# Substitutions in a minibinder against Shewanella CutA

The target was the divalent-cation tolerance protein CutA from Shewanella.

Target sequence: MQPEYLMVITTCPDHDCAQRIASALVQAKLAACVQIVSPVTSVYHWQEQVCQETEYPLHIKCQAKHYQQLQQELQNLHPYEVPQIVAVPLTYGLPAYFDWIKDTTQP

Starting binder sequence: STEAERRARMNAKFDALVEAYESGASEERIRYLNPIIIRAGYAVLARLLSDEQIAEVDRIHDYLRSLQ

Every structure, gain, loss and neutral effect described here was estimated by computation rather than measured.

## Isoleucine 36 to tryptophan, glutamine 68 to threonine

As long as both substitutions were included, the binder was predicted to underperform the starting design, which remained the template. Ile36, in the binder's second helix, had rested against target Pro79 and Tyr80, while the terminal Gln68 had made no lasting contact. The variant could not be placed reliably on the target, so crowding by the bulky tryptophan was only a possible explanation.

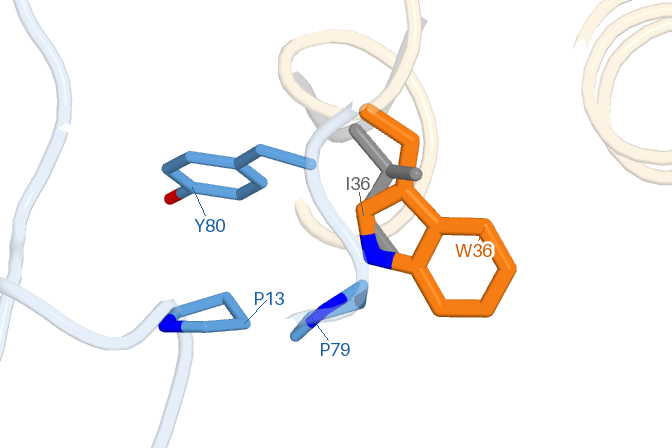
Isoleucine 36 to tryptophan near target Pro13, Pro79 and Tyr80, with the old side chain gray, the new one orange and target residues blue. Each close-up shows one of several predicted models, with close polar atoms joined by dashes; some don't hold up in repeat predictions, and the text doesn't count them.

## Methionine 10 to phenylalanine, tyrosine 32 to phenylalanine, isoleucine 38 to valine

Given these three substitutions, the model expected greatly diminished binding. In the template, Met10 had grazed target Glu81, Tyr32 had lain against target Pro13 and Asp14, and Ile38 had met target Tyr44 and Trp46. Shortening Ile38 may have weakened packing against those rings, but no dependable complex emerged to show which change mattered.

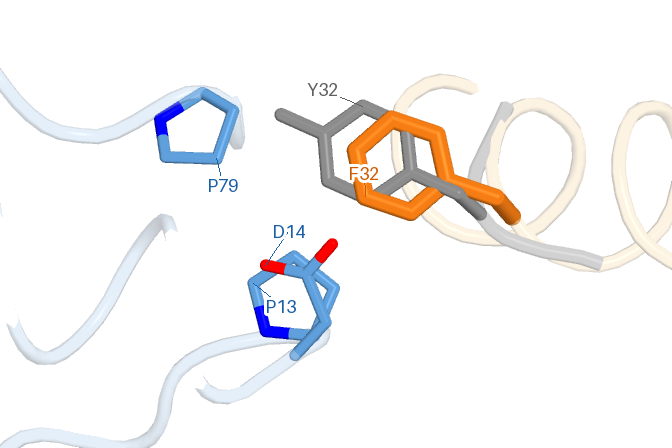
Tyrosine 32 to phenylalanine near target Pro13, Asp14 and Pro79.

## Arginine 6 to glutamine

The sequence containing arginine 6 to glutamine was predicted to bind with essentially unchanged tightness and was not kept. From the binder's first helix, Arg6 had packed against target Glu81 and formed a salt bridge with it; Gln6 offered a hydrogen bond instead. Binder Lys13 and Ile54 also lost their contacts. The charge at position 6 appeared dispensable, perhaps because binder Arg9 still paired with the same glutamate.

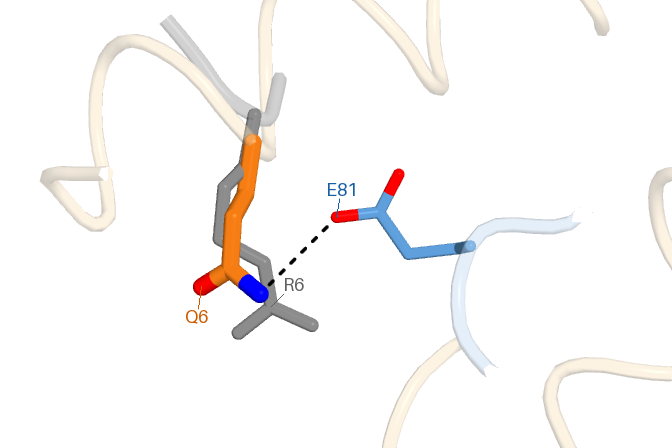
Arginine 6 to glutamine beside target Glu81.

## Isoleucine 36 to valine, tyrosine 42 to alanine

Applied to the template, this pair favored binding in the prediction, and the variant became the new template. Val36 preserved the packing on target Pro79 and Tyr80, while Ala42, in the third helix, gave up the tyrosine's contact with target Gln47. Binder Val57 replaced Ile54 against target Trp46. Smaller side chains may have let the helices settle more comfortably, although neither substitution could be credited alone.

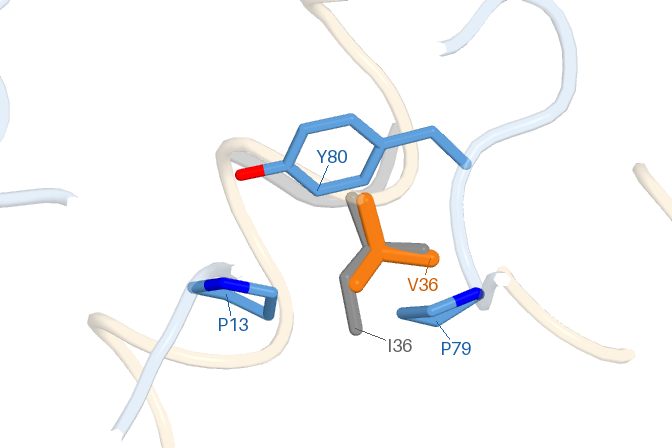
Isoleucine 36 to valine near target Pro13, Pro79 and Tyr80.

## Arginine 9 to histidine, arginine 31 to lysine, alanine 40 to leucine

Introduced into the template, these substitutions produced a large predicted loss in binding. Binder Arg9 had formed a salt bridge with target Glu81, Arg31 had brushed target Glu53, and Ala40 had sat at the edge of target Glu81 and Val82. The variant's placement was uncertain. A short, mostly neutral histidine would replace that salt bridge poorly, and leucine may have been too large at position 40.

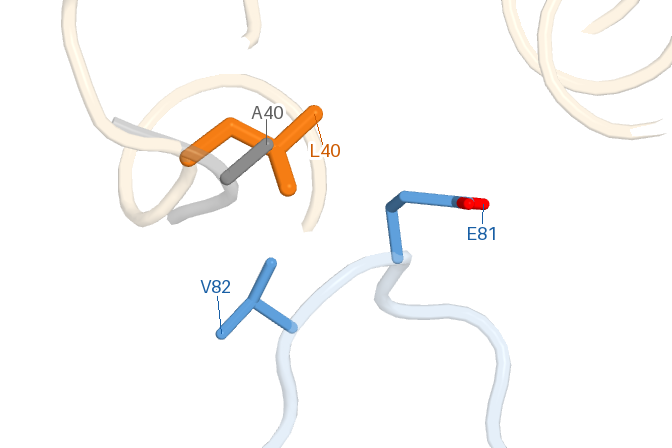
Alanine 40 to leucine near target Glu81 and Val82, with the variant laid onto the earlier design's pose.

## Valine 36 to alanine, aspartate 62 to threonine

With both substitutions included, the binder was expected to track the template closely, and the template stayed. Ala36 kept target Tyr80, lost Pro79 and made a backbone-to-backbone hydrogen bond with Glu81. Thr62, in the fourth helix, dropped a faint contact with target Gln49. Binder Tyr32 reached target Pro79 and binder Ala40 reached target Val82, which may have offset the losses, including binder Lys13's hydrogen bond to the target backbone.

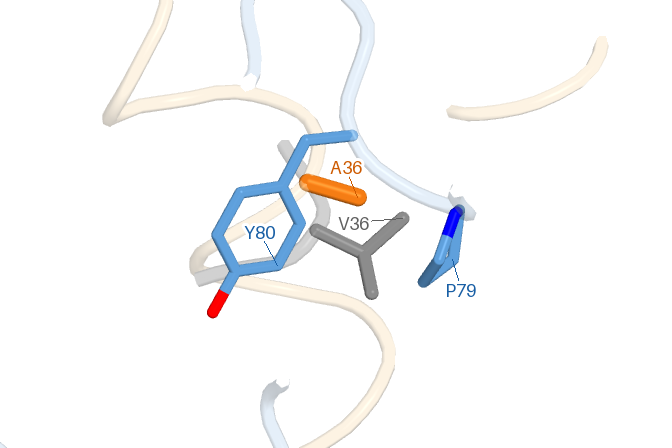
Valine 36 to alanine beside target Pro79 and Tyr80.

## Tyrosine 32 to isoleucine, aspartate 62 to serine

Given this pair, the model expected roughly unaltered binding, and neither change was retained. Ile32 still met target Asp14 but no longer covered Pro13, and Ser62 left target Gln49. At target Glu81, binder Leu48 gained packing as Lys13 lost a salt bridge; binder Val57 also left target Trp46. Neither the ring at position 32 nor the acid at 62 seemed essential.

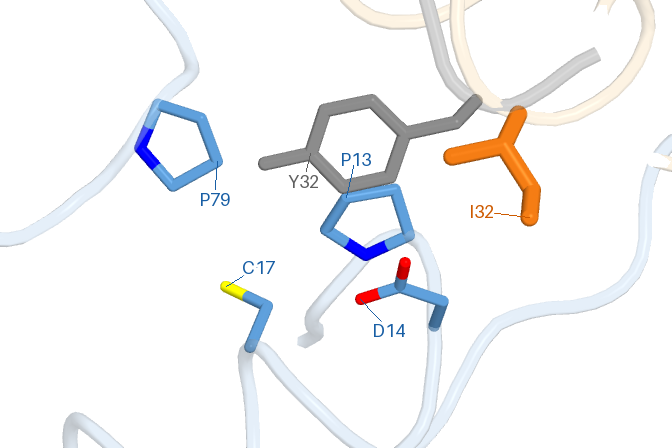
Tyrosine 32 to isoleucine near target Pro13, Asp14, Cys17 and Pro79.

## Alanine 40 to valine, aspartate 58 to alanine, aspartate 62 to glutamate

The sequence containing these substitutions was predicted to bind far more loosely, and it yielded no trustworthy complex. Binder Asp58 had hydrogen-bonded to target Trp46, which an alanine side chain cannot do, whereas Ala40 and Asp62 had made only marginal contacts. Losing that bond, or again enlarging position 40, could have been responsible.

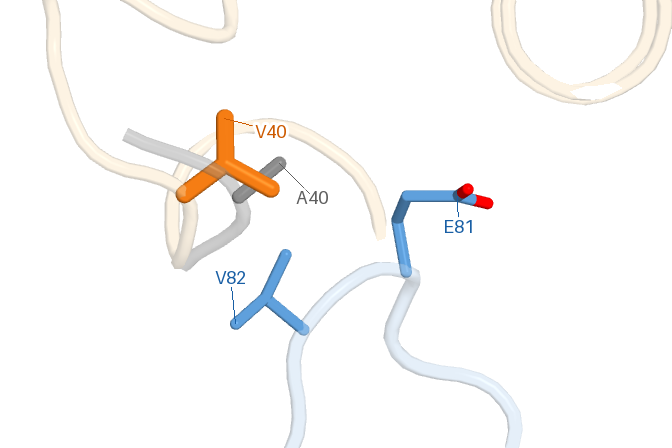
Alanine 40 to valine beside target Glu81 and Val82.

## Proline 35 to arginine

Applied to the template, proline 35 to arginine strongly favored predicted binding and was carried forward. Pro35, in the binder's second helix, had merely packed against target Glu53. Arg35 kept that contact, added a salt bridge to it, lay against target Tyr80 and hydrogen-bonded to the backbone of target Pro13 and Thr54. A long, positive side chain with several hydrogen-bond donors apparently suited this acidic site well enough to outweigh binder Lys13's lost salt bridge with target Glu81.

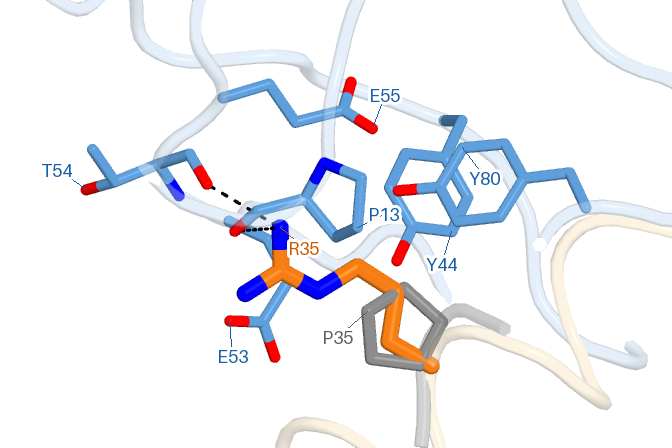
Proline 35 to arginine among target Pro13, Tyr44, Glu53, Thr54, Glu55 and Tyr80.

## Methionine 10 to isoleucine, leucine 48 to tyrosine, histidine 61 to phenylalanine

Introduced into the template, this set produced a loss in computed binding. Ile10 packed against target Glu81 more than methionine had, while Tyr48 lost the leucine's light touch there. Phe61, in the fourth helix, extended the histidine's packing on target Trp46 to Cys51. Binder Lys13 also regained its salt bridge and Asp62 hydrogen-bonded to target Gln49, so the contacts did not explain the decline.

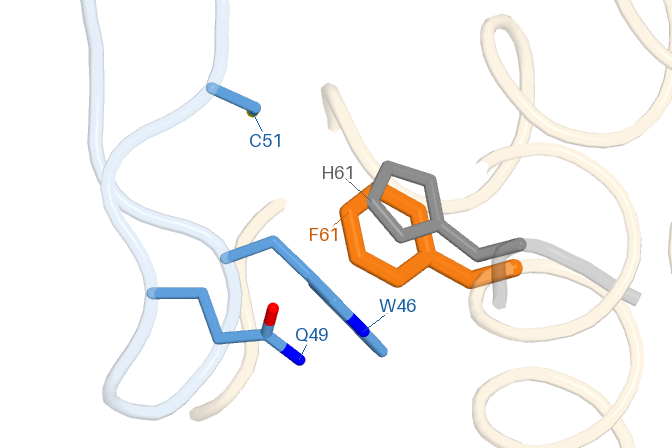
Histidine 61 to phenylalanine near target Trp46, Gln49 and Cys51.

## Aspartate 51 to proline, histidine 61 to phenylalanine

As long as these two substitutions were included, the binder was predicted to stay level with the template, which was kept. Binder position 51 had no persistent target contact as either residue, and Phe61 again met target Trp46 and Cys51. Phenylalanine thus looked tolerated, suggesting that the previous loss had come from binder position 10 or 48.

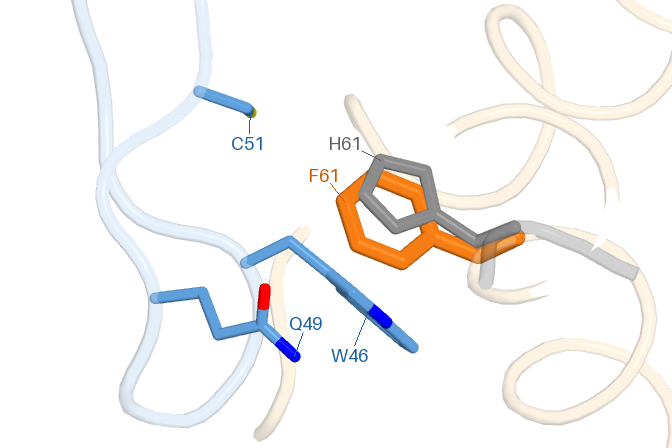
Histidine 61 to phenylalanine beside target Trp46, Gln49 and Cys51.

## Leucine 45 to valine, aspartate 58 to asparagine, histidine 61 to phenylalanine

Given these substitutions, the model expected improved binding, and all three entered the template. Val45 stayed against target Trp46, Phe61 covered Trp46 and Cys51, and Asn58 added a hydrogen bond with target Gln47 to the one with Trp46. Binder Ala42 now packed on target Trp46 and Gln47, and Lys13 paired with target Glu81. An amide can both donate and accept hydrogen bonds, which plausibly helped, but the gain belonged to the set as a whole.

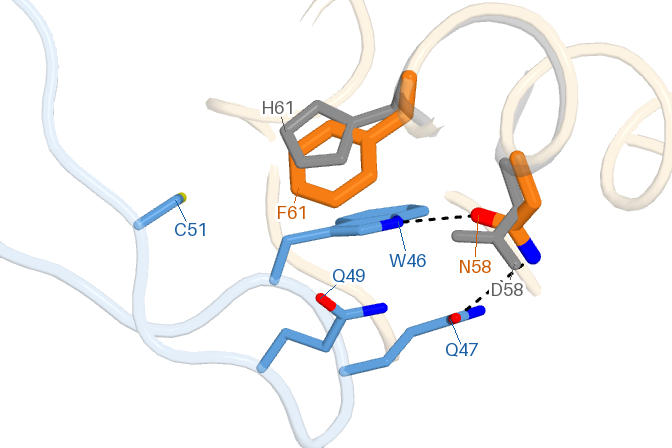
Histidine 61 to phenylalanine and aspartate 58 to asparagine near target Trp46, Gln47, Gln49 and Cys51.

## Asparagine 58 to phenylalanine

The sequence containing asparagine 58 to phenylalanine bound much more loosely in the prediction. Phe58 packed on target Trp46 but forfeited the hydrogen bonds to Trp46 and Gln47. Binder Phe61 also lost its hold on target Trp46 and Cys51, as though the new ring had displaced it. A new salt bridge from binder Arg39 to target Glu53 did not compensate. The site appeared to need a compact polar residue.

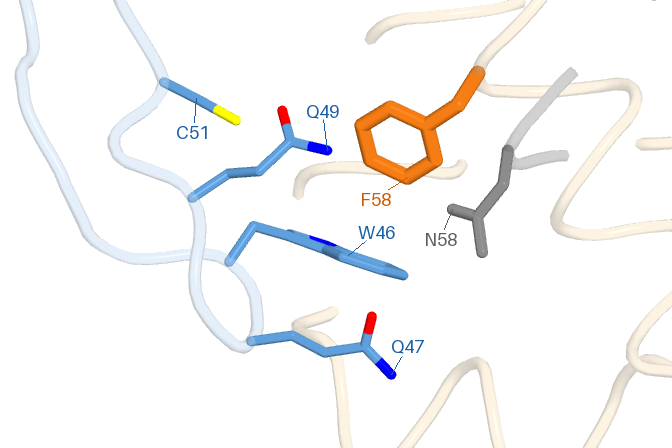
Asparagine 58 to phenylalanine near target Trp46, Gln47, Gln49 and Cys51.

## Arginine 9 to glutamate

Applied to the template, arginine 9 to glutamate was predicted to disfavor binding heavily. It replaced a salt bridge to target Glu81 with a negative charge close to that same acid. Binder Lys13 also exchanged its salt bridge with Glu81 for a hydrogen bond to the backbone of target Pro79. Repulsion together with the lost charge pairs was the likely cause.

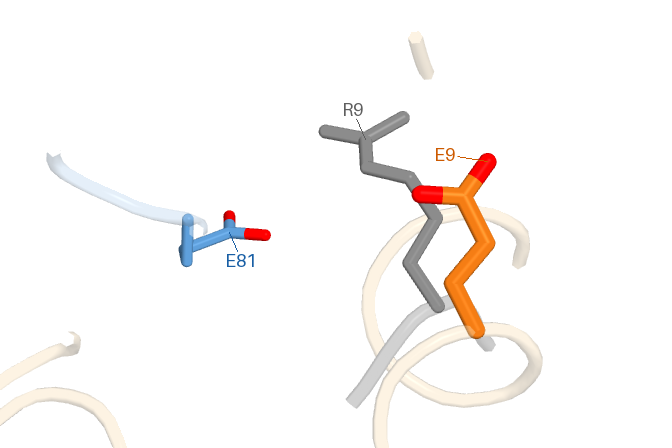
Arginine 9 to glutamate beside target Glu81.

## Methionine 10 to proline, alanine 42 to valine, asparagine 58 to phenylalanine

Introduced into the template, this combination produced a steep predicted loss, with no credible binding arrangement. Phe58 had already been costly alone and may have sufficed. Proline could also have disrupted the binder's first helix near target Glu81, and valine may have crowded the spot where Ala42 met target Trp46 and Gln47.

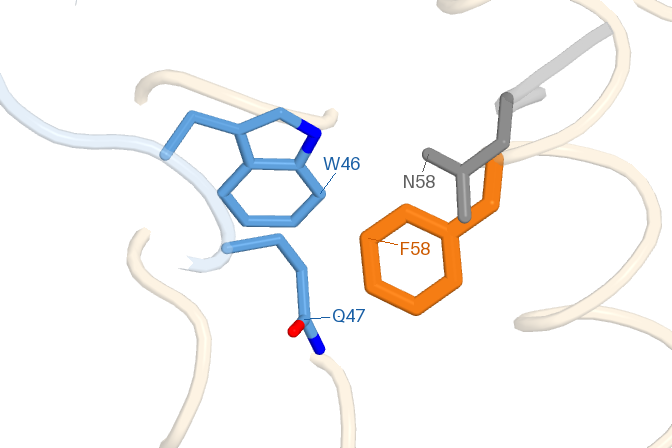
Asparagine 58 to phenylalanine beside target Trp46 and Gln47.

## Arginine 31 to aspartate, phenylalanine 61 to valine

With this pair included, the binder was expected to underperform the template. Arg31 had by then formed a salt bridge with target Glu53, whereas Asp31 made no stable contact. Binder Arg35 also lost its salt bridge there and its packing on target Tyr80. Val61 only skimmed target Trp46 and Gln49, where phenylalanine had covered Trp46 and Cys51. Either weakened patch could have accounted for the result.

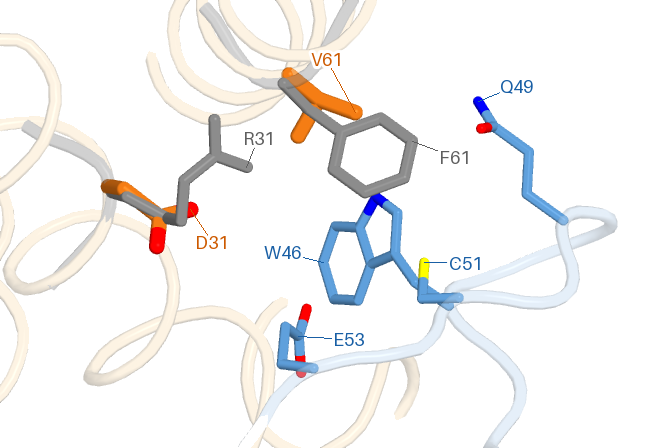
Phenylalanine 61 to valine and arginine 31 to aspartate, with target Trp46, Gln49, Cys51 and Glu53.

## Alanine 4 to glutamate

Given alanine 4 to glutamate, the model expected about the same binding, and the template stood. Neither residue, near the start of the binder's first helix, engaged the target. Unlike at position 9, an added acid here was probably too distant from target Glu81 to matter.

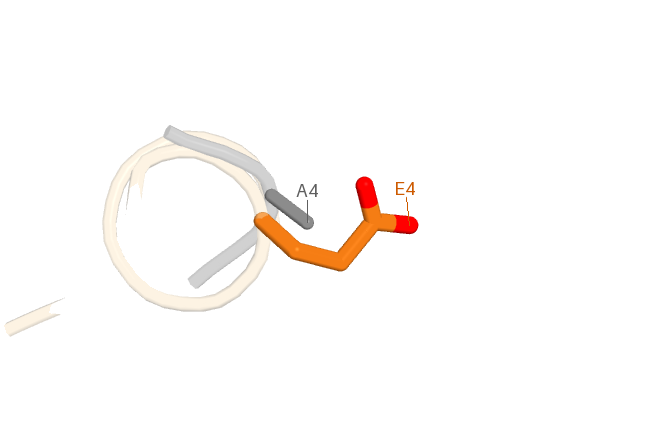
Alanine 4 to glutamate, with no target residue close enough to be drawn.

## Valine 57 to isoleucine

The sequence containing valine 57 to isoleucine was predicted to bind about as tightly as the template and was not adopted. Both side chains only grazed target Trp46 from the binder's fourth helix, so the extra carbon seemed to find nothing useful to pack against.

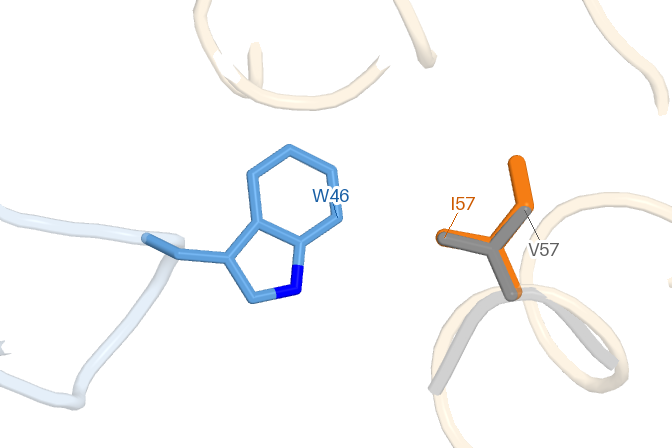
Valine 57 to isoleucine beside target Trp46.

## Alanine 8 to arginine, valine 36 to isoleucine, alanine 40 to serine

Applied to the template, these substitutions disfavored predicted binding. Position 8 stayed clear of the target, Ile36 met target Pro79 and Tyr80 as valine had, and Ser40 gained a hydrogen bond to the backbone of target Glu81. However, binder Arg6, Arg31 and Arg35 lost packing on target Glu81, Glu53 and Tyr80, respectively. Added bulk at position 36 or 40 may have nudged the binder out of place.

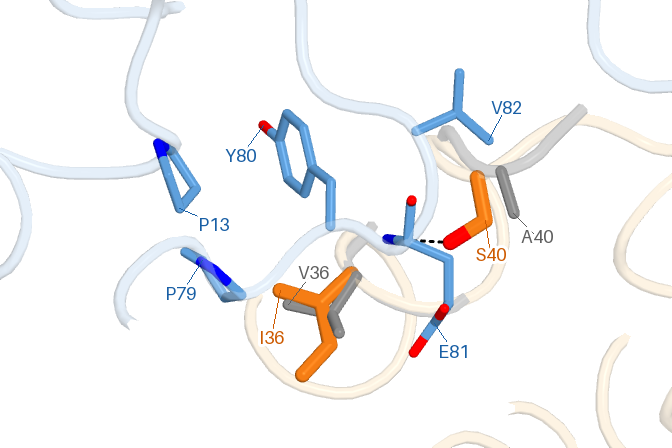
Valine 36 to isoleucine and alanine 40 to serine near target Pro13, Pro79, Tyr80, Glu81 and Val82.

## The final design and what the target favored

The best design carried Arg35, Val36, Ala42, Val45, Asn58 and Phe61. It was predicted to bind far better than the starting design, through a confidently modelled interface.

Final binder sequence: STEAERRARMNAKFDALVEAYESGASEERIRYLNRVIIRAGAAVVARLLSDEQIAEVNRIFDYLRSLQ

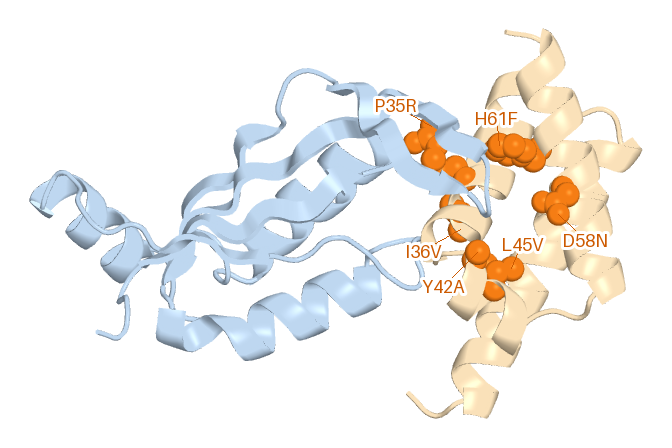
The final complex, with the target pale blue, the binder pale orange and side chains that differ from the start shown as orange spheres.

The predictions favored positive side chains facing the target's glutamates. Binder Arg35, the clearest single gain, joined Arg31 at target Glu53 and also reached target Tyr80 and the backbone of Thr54. Binder Arg39, never varied, paired with target Glu55 and lay against Tyr44 and Tyr80. Binder Arg6, Arg9 and Lys13 surrounded target Glu81, with glutamine tolerated at position 6.

Around target Trp46, the predictions favored nonpolar packing from binder Ile38, Ala42, Val45 and Phe61, together with a compact hydrogen-bonding residue, Asn58. Binder Arg65 added a hydrogen bond to target Gln49. A small aliphatic residue at binder position 36 suited target Pro79 and Tyr80, while binder Tyr32 covered target Pro13 and Asp14 but seemed replaceable.

The clearest things to avoid were an acid at binder position 9 and phenylalanine at 58, each sharply unfavorable alone in the predictions. An acid at 31, tryptophan at 36, valine at 61 and replacements of Met10 or Ala40 appeared only in losing combinations, making them weaker warnings.